Nanobody variants against a bacterial nucleotidyltransferase

The site on this bacterial nucleotidyltransferase posed a problem of mixed chemistry. Its helices carried acidic side chains, while an adjoining loop presented arginines, a glutamate, a proline and stretches of backbone able to form hydrogen bonds. Any binder covering such a surface has to compensate polar groups for the water they lose. All structures and binding effects described here were predicted by a model, and none was measured in an experiment.

The target sequence, possibly a single domain of the enzyme: MFSREHHNLVKTVLESIDSELFRDAGCYFGGGTAIALRFGEFRESVDIDFLISNAAGYRTLRELIRSSGFDALTERPVRVAREPVTDHYGIRTVLDVDGVGIKFEIVSEGRISFDIPGQDDAVCGVSTLSLLDMAASKLLANSDRWADTSVFSRDLIDLAMMEPSGTLMDAAVSKSEEAYGSSVTGDLAKAIDYHRENPHRLERCMRELRMDSTPKALLWDRIQRLYR

The starting nanobody: QVQLQESGGGLVQPGGSLRLSCAASGFIFRLFKMYWVRQAPEKGLEWVSTIGPITNSTYYADSVKGRFTVSRDNAKNTLYLQMNSLKPEDAAQYYCAKNNRSGSAIELLYRGQGTQVTVSS

Backbone model:
Amino acid sequence: MFSREHHNLVKTVLESIDSELFRDAGCYFGGGTAIALRFGEFRESVDIDFLISNAAGYRTLRELIRSSGFDALTERPVRVAREPVTDHYGIRTVLDVDGVGIKFEIVSEGRISFDIPGQDDAVCGVSTLSLLDMAASKLLANSDRWADTSVFSRDLIDLAMMEPSGTLMDAAVSKSEEAYGSSVTGDLAKAIDYHRENPHRLERCMRELRMDSTPKALLWDRIQRLYR
Amino acid sequence: QVQLQESGGGLVQPGGSLRLSCAASGFIFRLFKMYWVRQAPEKGLEWVSTIGPITNSTYYADSVKGRFTVSRDNAKNTLYLQMNSLKPEDAAQYYCAKNNRSGSAIELLYRGQGTQVTVSS
């Protein structure tokens, strides 16, 4: 049971997924919601993102959706508010949990290959990205959108709240650089410098992300520790 | 023309066992994922168990896991629920169900008339 009400709705969805099918396809729970649930619910996050870097596994999930609908991916009845949309980039739908719409997406990740997660990585019974792949995914996401103010720096903040060790960060940077080269560390530095140069912005981001229980000074210290 | 007919309910003491059956007709049974759902008085429908087409994947609600076993006989078009170690909270009308359209809420599943399970001390 999670402390935030919306995170218990996410738990309901995760418990309804055919976790063995997803694991076997190489489809792992990830994104900001996985980080929020795994690192103490430091912010509210309600969108459910699964990530898959295995092309054969992704084709299997697409075919199941096309032939049998969303029920092919679940172990129990789940109300779908919108018919799933599938393409080469992902599977997207909205699920209805107790009258609340929950965005659900399986993202085809072509930039990096995920390691097989360990048992300790699981969240609510579903295979979830390893800490290395979470950090690498957030480094890539930061490069994609650090300058987009409408995301309220959530990729940088999520990465900081993971408190990655220096060893973990070095590995995540190395993995991300295989996709984007040295721009990964440059974009990280730019994201951090933005908050140094705009001293009230972090407070705005924390408010929009519902980080009510986290001191700003703590978060800023963790962000600065990511600097490369 | 889809028909689902549940049977095997009854009165049992706590810790007892019952075996429910569901006779299916009007569709190609072996191709459909089948469900057991239940409804206690003044409560909504509760998902109990799922069994996949062609037999092999089974799923259970946490409240019944380890005590209930779903099975099917595709040659006889019959779904079963073996219920062991029954508890008072298991007392409900039990329905077998199928989904005519993927992604439907539990309330919209096609169900039979149900069979009553009563657990009393």

Residues were numbered sequentially along each chain, without an antibody scheme. Each trial was made on the template, meaning the best design up to that point, and was compared with it.

At the start, the binder's Lys33 in CDR1 hydrogen-bonded to the backbone of target Asp71 and Thr74, and its Tyr35 and framework Trp47 lay against target Pro77. In CDR2, Thr50 bonded to the backbone of target Glu75, and Tyr59 to target Asp18. CDR3 met the target around Asp71 and Arg79.

Trial 1 changed binder Asn99 to Asp and Gly103 to Ala, both in CDR3, and the pair was disfavored by the calculation. Asn99 and the backbone of Gly103 had hydrogen-bonded to target Asp71, and Gly103 had also paired with the backbone of target Val80. The variant could not be placed reliably. A carboxylate beside Asp71 or a methyl group in a tight stretch of loop could have been responsible, but the trial did not separate them.

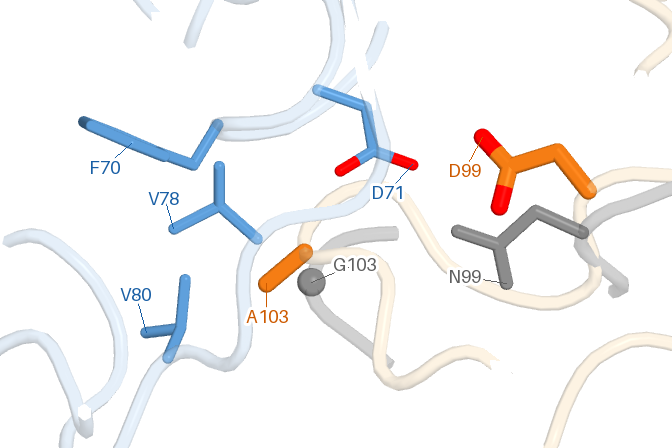
Asn99 to Asp and Gly103 to Ala, laid onto the template's pose near target Phe70, Asp71, Val78 and Val80, with old side chains gray, new ones orange and target residues blue. In every panel, a dashed line is a polar contact in that particular model; the text counts only contacts that most of the models share.

In trial 2, binder Ser104 to Ile was disfavored. This CDR3 serine had only grazed target Pro77, Val78 and Arg79, and the isoleucine variant had no dependable binding geometry. A branched side chain may have been too bulky so near the target loop.

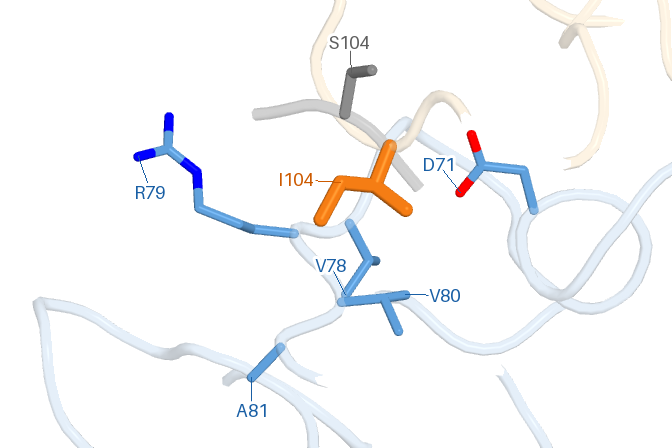
Ser104 to Ile, with target Asp71 and Val78 through Ala81.

Trial 3 took binder Thr50 to Arg in CDR2, which the calculation disfavored. Threonine had hydrogen-bonded to the backbone of target Glu75, whereas arginine left the docking uncertain. The long side chain probably could not fit where a short one already reached the target.

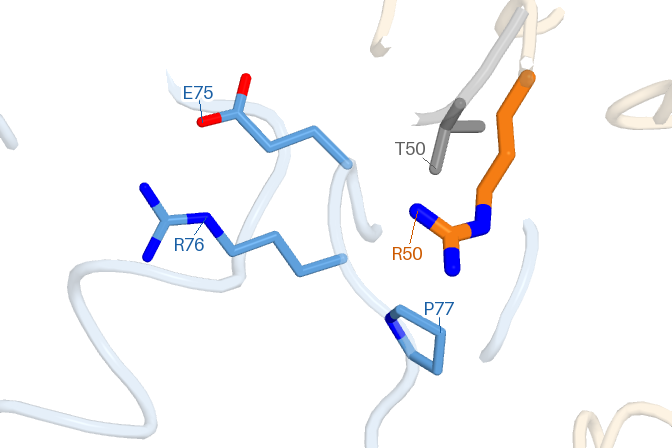
Thr50 to Arg, beside target Glu75, Arg76 and Pro77.

Trial 4, binder Gly52 to Arg in CDR2, was strongly favored and became the template. Glycine had made no consistent contact. Arginine lay against target Asp18, formed a salt bridge with it, and hydrogen-bonded to the backbone of target Ala72 and Thr74. Its guanidinium group, able to serve a carboxylate and backbone carbonyls at once, likely explained much of the gain.

The binder also shifted on the target. Its Lys33 gained packing and a salt bridge with target Asp71, plus a hydrogen bond to Thr74. CDR3 gave up the bonds from Asn99 to target Asp71 and from Ser102 to the backbone of target Ser68, along with a salt bridge from Arg101 to target Glu83.

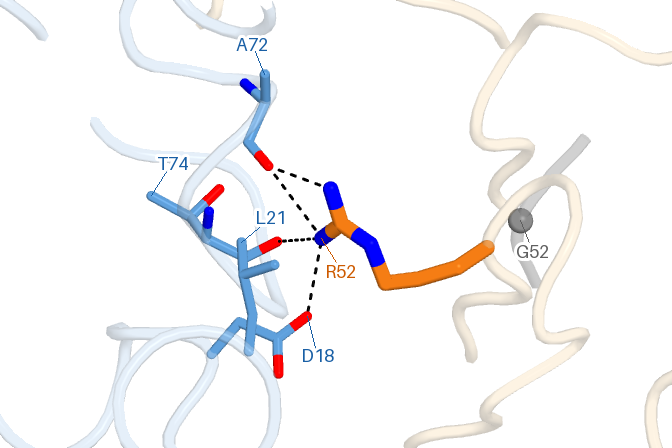
Gly52 to Arg, with target Asp18, Leu21, Ala72 and Thr74.

Trial 5 changed binder Arg52 to Thr and was disfavored. Threonine only brushed target Asp18, keeping neither the salt bridge nor the backbone bonds. A short, neutral side chain apparently lacked the reach and charge to stand in for arginine.

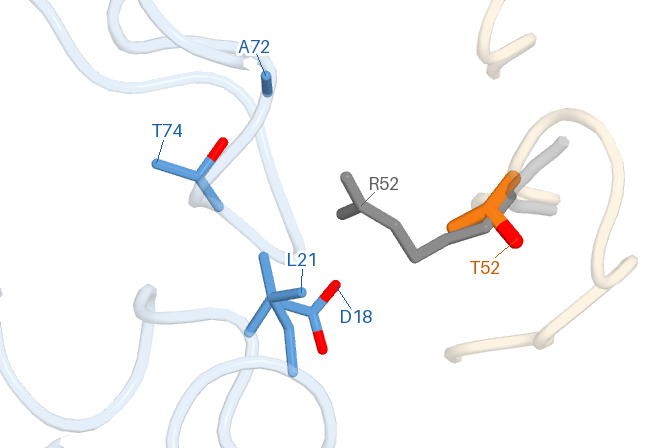
Arg52 to Thr, with target Asp18, Leu21, Ala72 and Thr74.

Trial 6 made the change of binder Thr50 to Arg on the template carrying Arg52, and the calculation strongly disfavored it. Thr50 had both rested against target Glu75 and bonded to its backbone, while the variant gave no trustworthy complex. Arginine had now fared poorly here on both templates, suggesting that its value in CDR2 depended on exact placement.

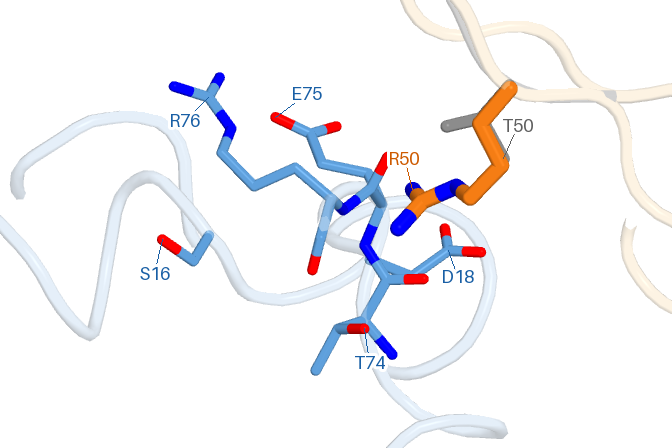
Thr50 to Arg, laid onto the template's pose near target Ser16, Asp18 and Thr74 through Arg76.

In trial 7, the calculation disfavored binder Asn99 to His. Both residues hydrogen-bonded to the backbone of target Ser68 and sat against target Asp71, so the contacts did not explain the difference.

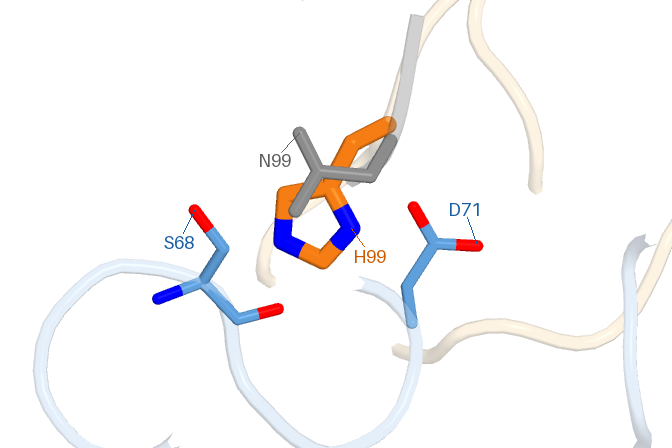
Asn99 to His, next to target Ser68 and Asp71.

Trial 8 changed binder Ser57 to Arg in CDR2. It was favored and was carried forward with Arg52. Serine had scarcely reached target Glu20, on one of the helices, whereas arginine lay along it and formed a salt bridge. The added length and positive charge seem to have brought an underused acidic residue into the interface.

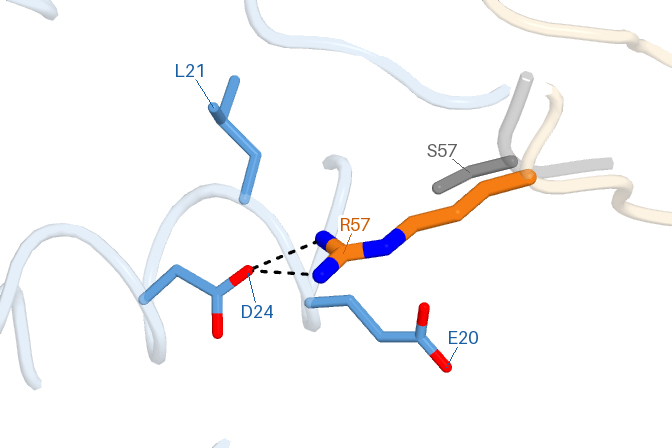
Ser57 to Arg, with target Glu20, Leu21 and Asp24.

Trial 9, binder Ile106 to Trp in CDR3, was strongly disfavored. Isoleucine had packed against target Pro77, but tryptophan found no lasting contact, and binder Asn99 lost its bond to the backbone of target Ser68. Although aromatic rings often stack well on proline, the indole was probably too large or the wrong shape for this spot.

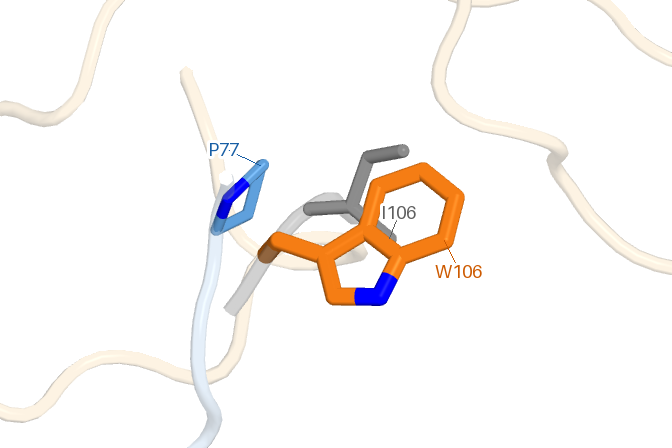
Ile106 to Trp, with target Pro77.

Trial 10 combined binder Arg101 to Gly with Glu107 to Asp, both in CDR3. The calculation favored the pair, and both entered the template. Position 101 had no persistent target contact before or after, and Asp107 kept the salt bridge that glutamate had made with target Arg79. Elsewhere, binder Ala105 gained a backbone-to-backbone hydrogen bond with target Val78, while binder Tyr35 lost its packing against target Asp71 and Asn99 its bond to the backbone of target Ser68. A flexible glycine, a shorter acid or both may have let CDR3 settle along the target loop, but neither change was tested alone.

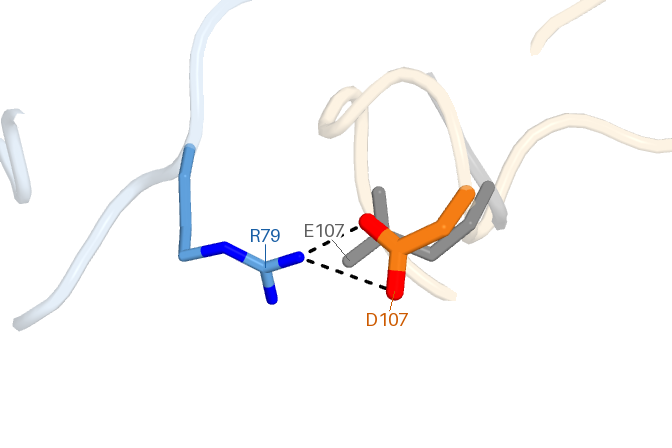
Glu107 to Asp, with target Arg79.

In trial 11, binder Ile28 to Pro was neither clearly favored nor disfavored, and the template kept isoleucine. Neither residue engaged the target steadily from this CDR1 position, which probably explained the tolerance.

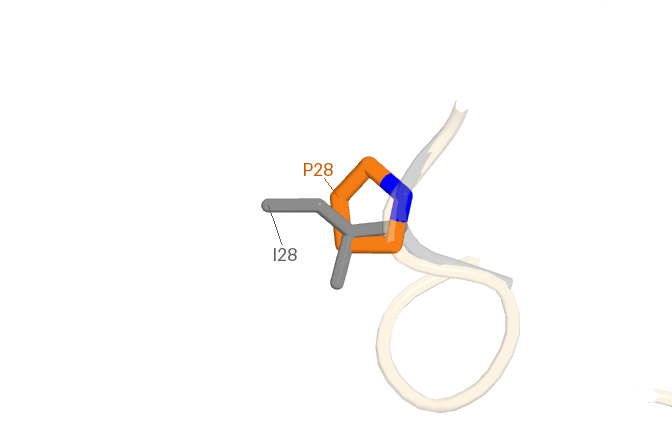
Ile28 to Pro, with no target residue near enough to be drawn.

Trial 12 took binder Leu108 to Tyr and was disfavored. Both side chains made only glancing contact with target Arg79, but binder Ser104 and Ala105 lost their hydrogen bonds to the backbone of target Val78. The cost therefore appeared indirect, perhaps because the ring disturbed the shape of CDR3.

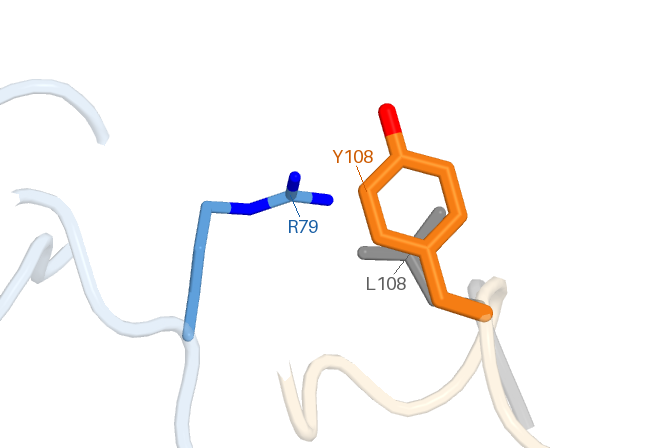
Leu108 to Tyr, near target Arg79.

Trial 13 changed binder Ala105 to Arg, which the calculation strongly disfavored. Alanine had rested against target Arg79 while its backbone paired with target Val78. Arginine still touched Arg79, but it brought like charges together and the backbone pairing was gone. Binder Ser104 also lost a bond to Val78, and binder Leu109 came away from target Pro77. Repulsion, bulk or both plausibly displaced this part of CDR3.

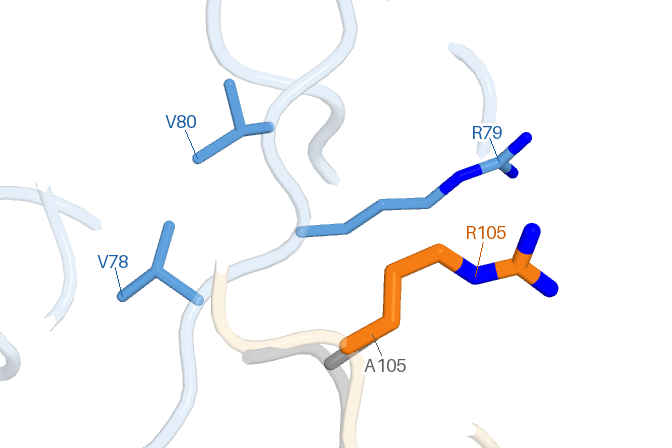
Ala105 to Arg, with target Val78, Arg79 and Val80.

In trial 14, binder Arg52 to His was disfavored. The salt bridge to target Asp18 and the bonds to the backbone of Ala72 and Thr74 gave way to no stable contact, and binder Tyr59 stopped packing against Asp18. Histidine is shorter than arginine and mostly neutral, so it likely fell short for the same reasons as threonine.

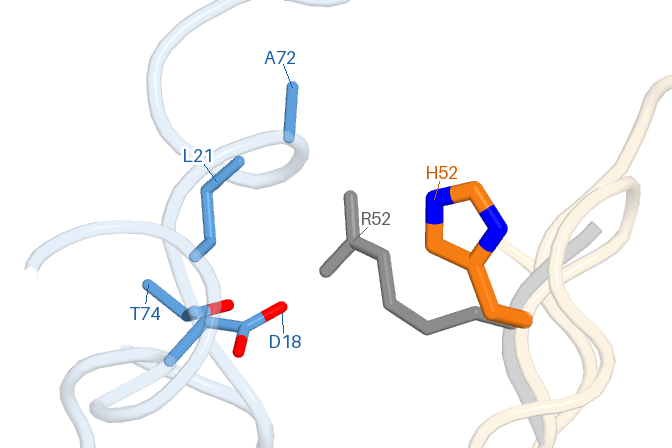
Arg52 to His, with target Asp18, Leu21, Ala72 and Thr74.

The best design overall was the template from trial 10, carrying Gly52 to Arg, Ser57 to Arg, Arg101 to Gly and Glu107 to Asp. It was strongly favored over the start, and its interface was predicted with confidence.

Its sequence: QVQLQESGGGLVQPGGSLRLSCAASGFIFRLFKMYWVRQAPEKGLEWVSTIRPITNRTYYADSVKGRFTVSRDNAKNTLYLQMNSLKPEDAAQYYCAKNNGSGSAIDLLYRGQGTQVTVSS

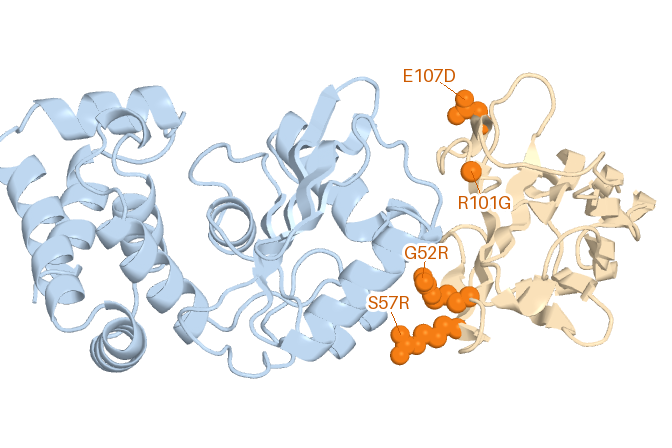
The whole final complex, with the target pale blue, the binder pale orange and the side chains that differ from the start as orange spheres.

Against this target, the predictions favored long, positive side chains placed to meet the acidic residues. Binder Arg52 paired with target Asp18 and nearby backbone, and was preferred to glycine, threonine and histidine. Binder Arg57 reached target Glu20 and, in the final model, Asp24, while binder Lys33 paired with target Asp71. Neutral polar residues of the binder completed this network: a short Thr50 at the backbone of target Glu75, Tyr59 at Asp18, and Tyr35 and Asn99 at Asp71.

Along the target loop, the predictions favored close fit and backbone pairing. The binder's Tyr35, Trp47, Ile106 and Leu109 supplied aromatic and aliphatic packing around target Pro77. Its small Ser104 and Ala105 bonded to the backbone of target Val78, and an acid at binder position 107 answered target Arg79. The calculation argued against arginine at binder positions 50 and 105, against histidine at 99, and against the larger side chains tried at 104, 106 and 108, where CDR3 appeared to have little room to spare.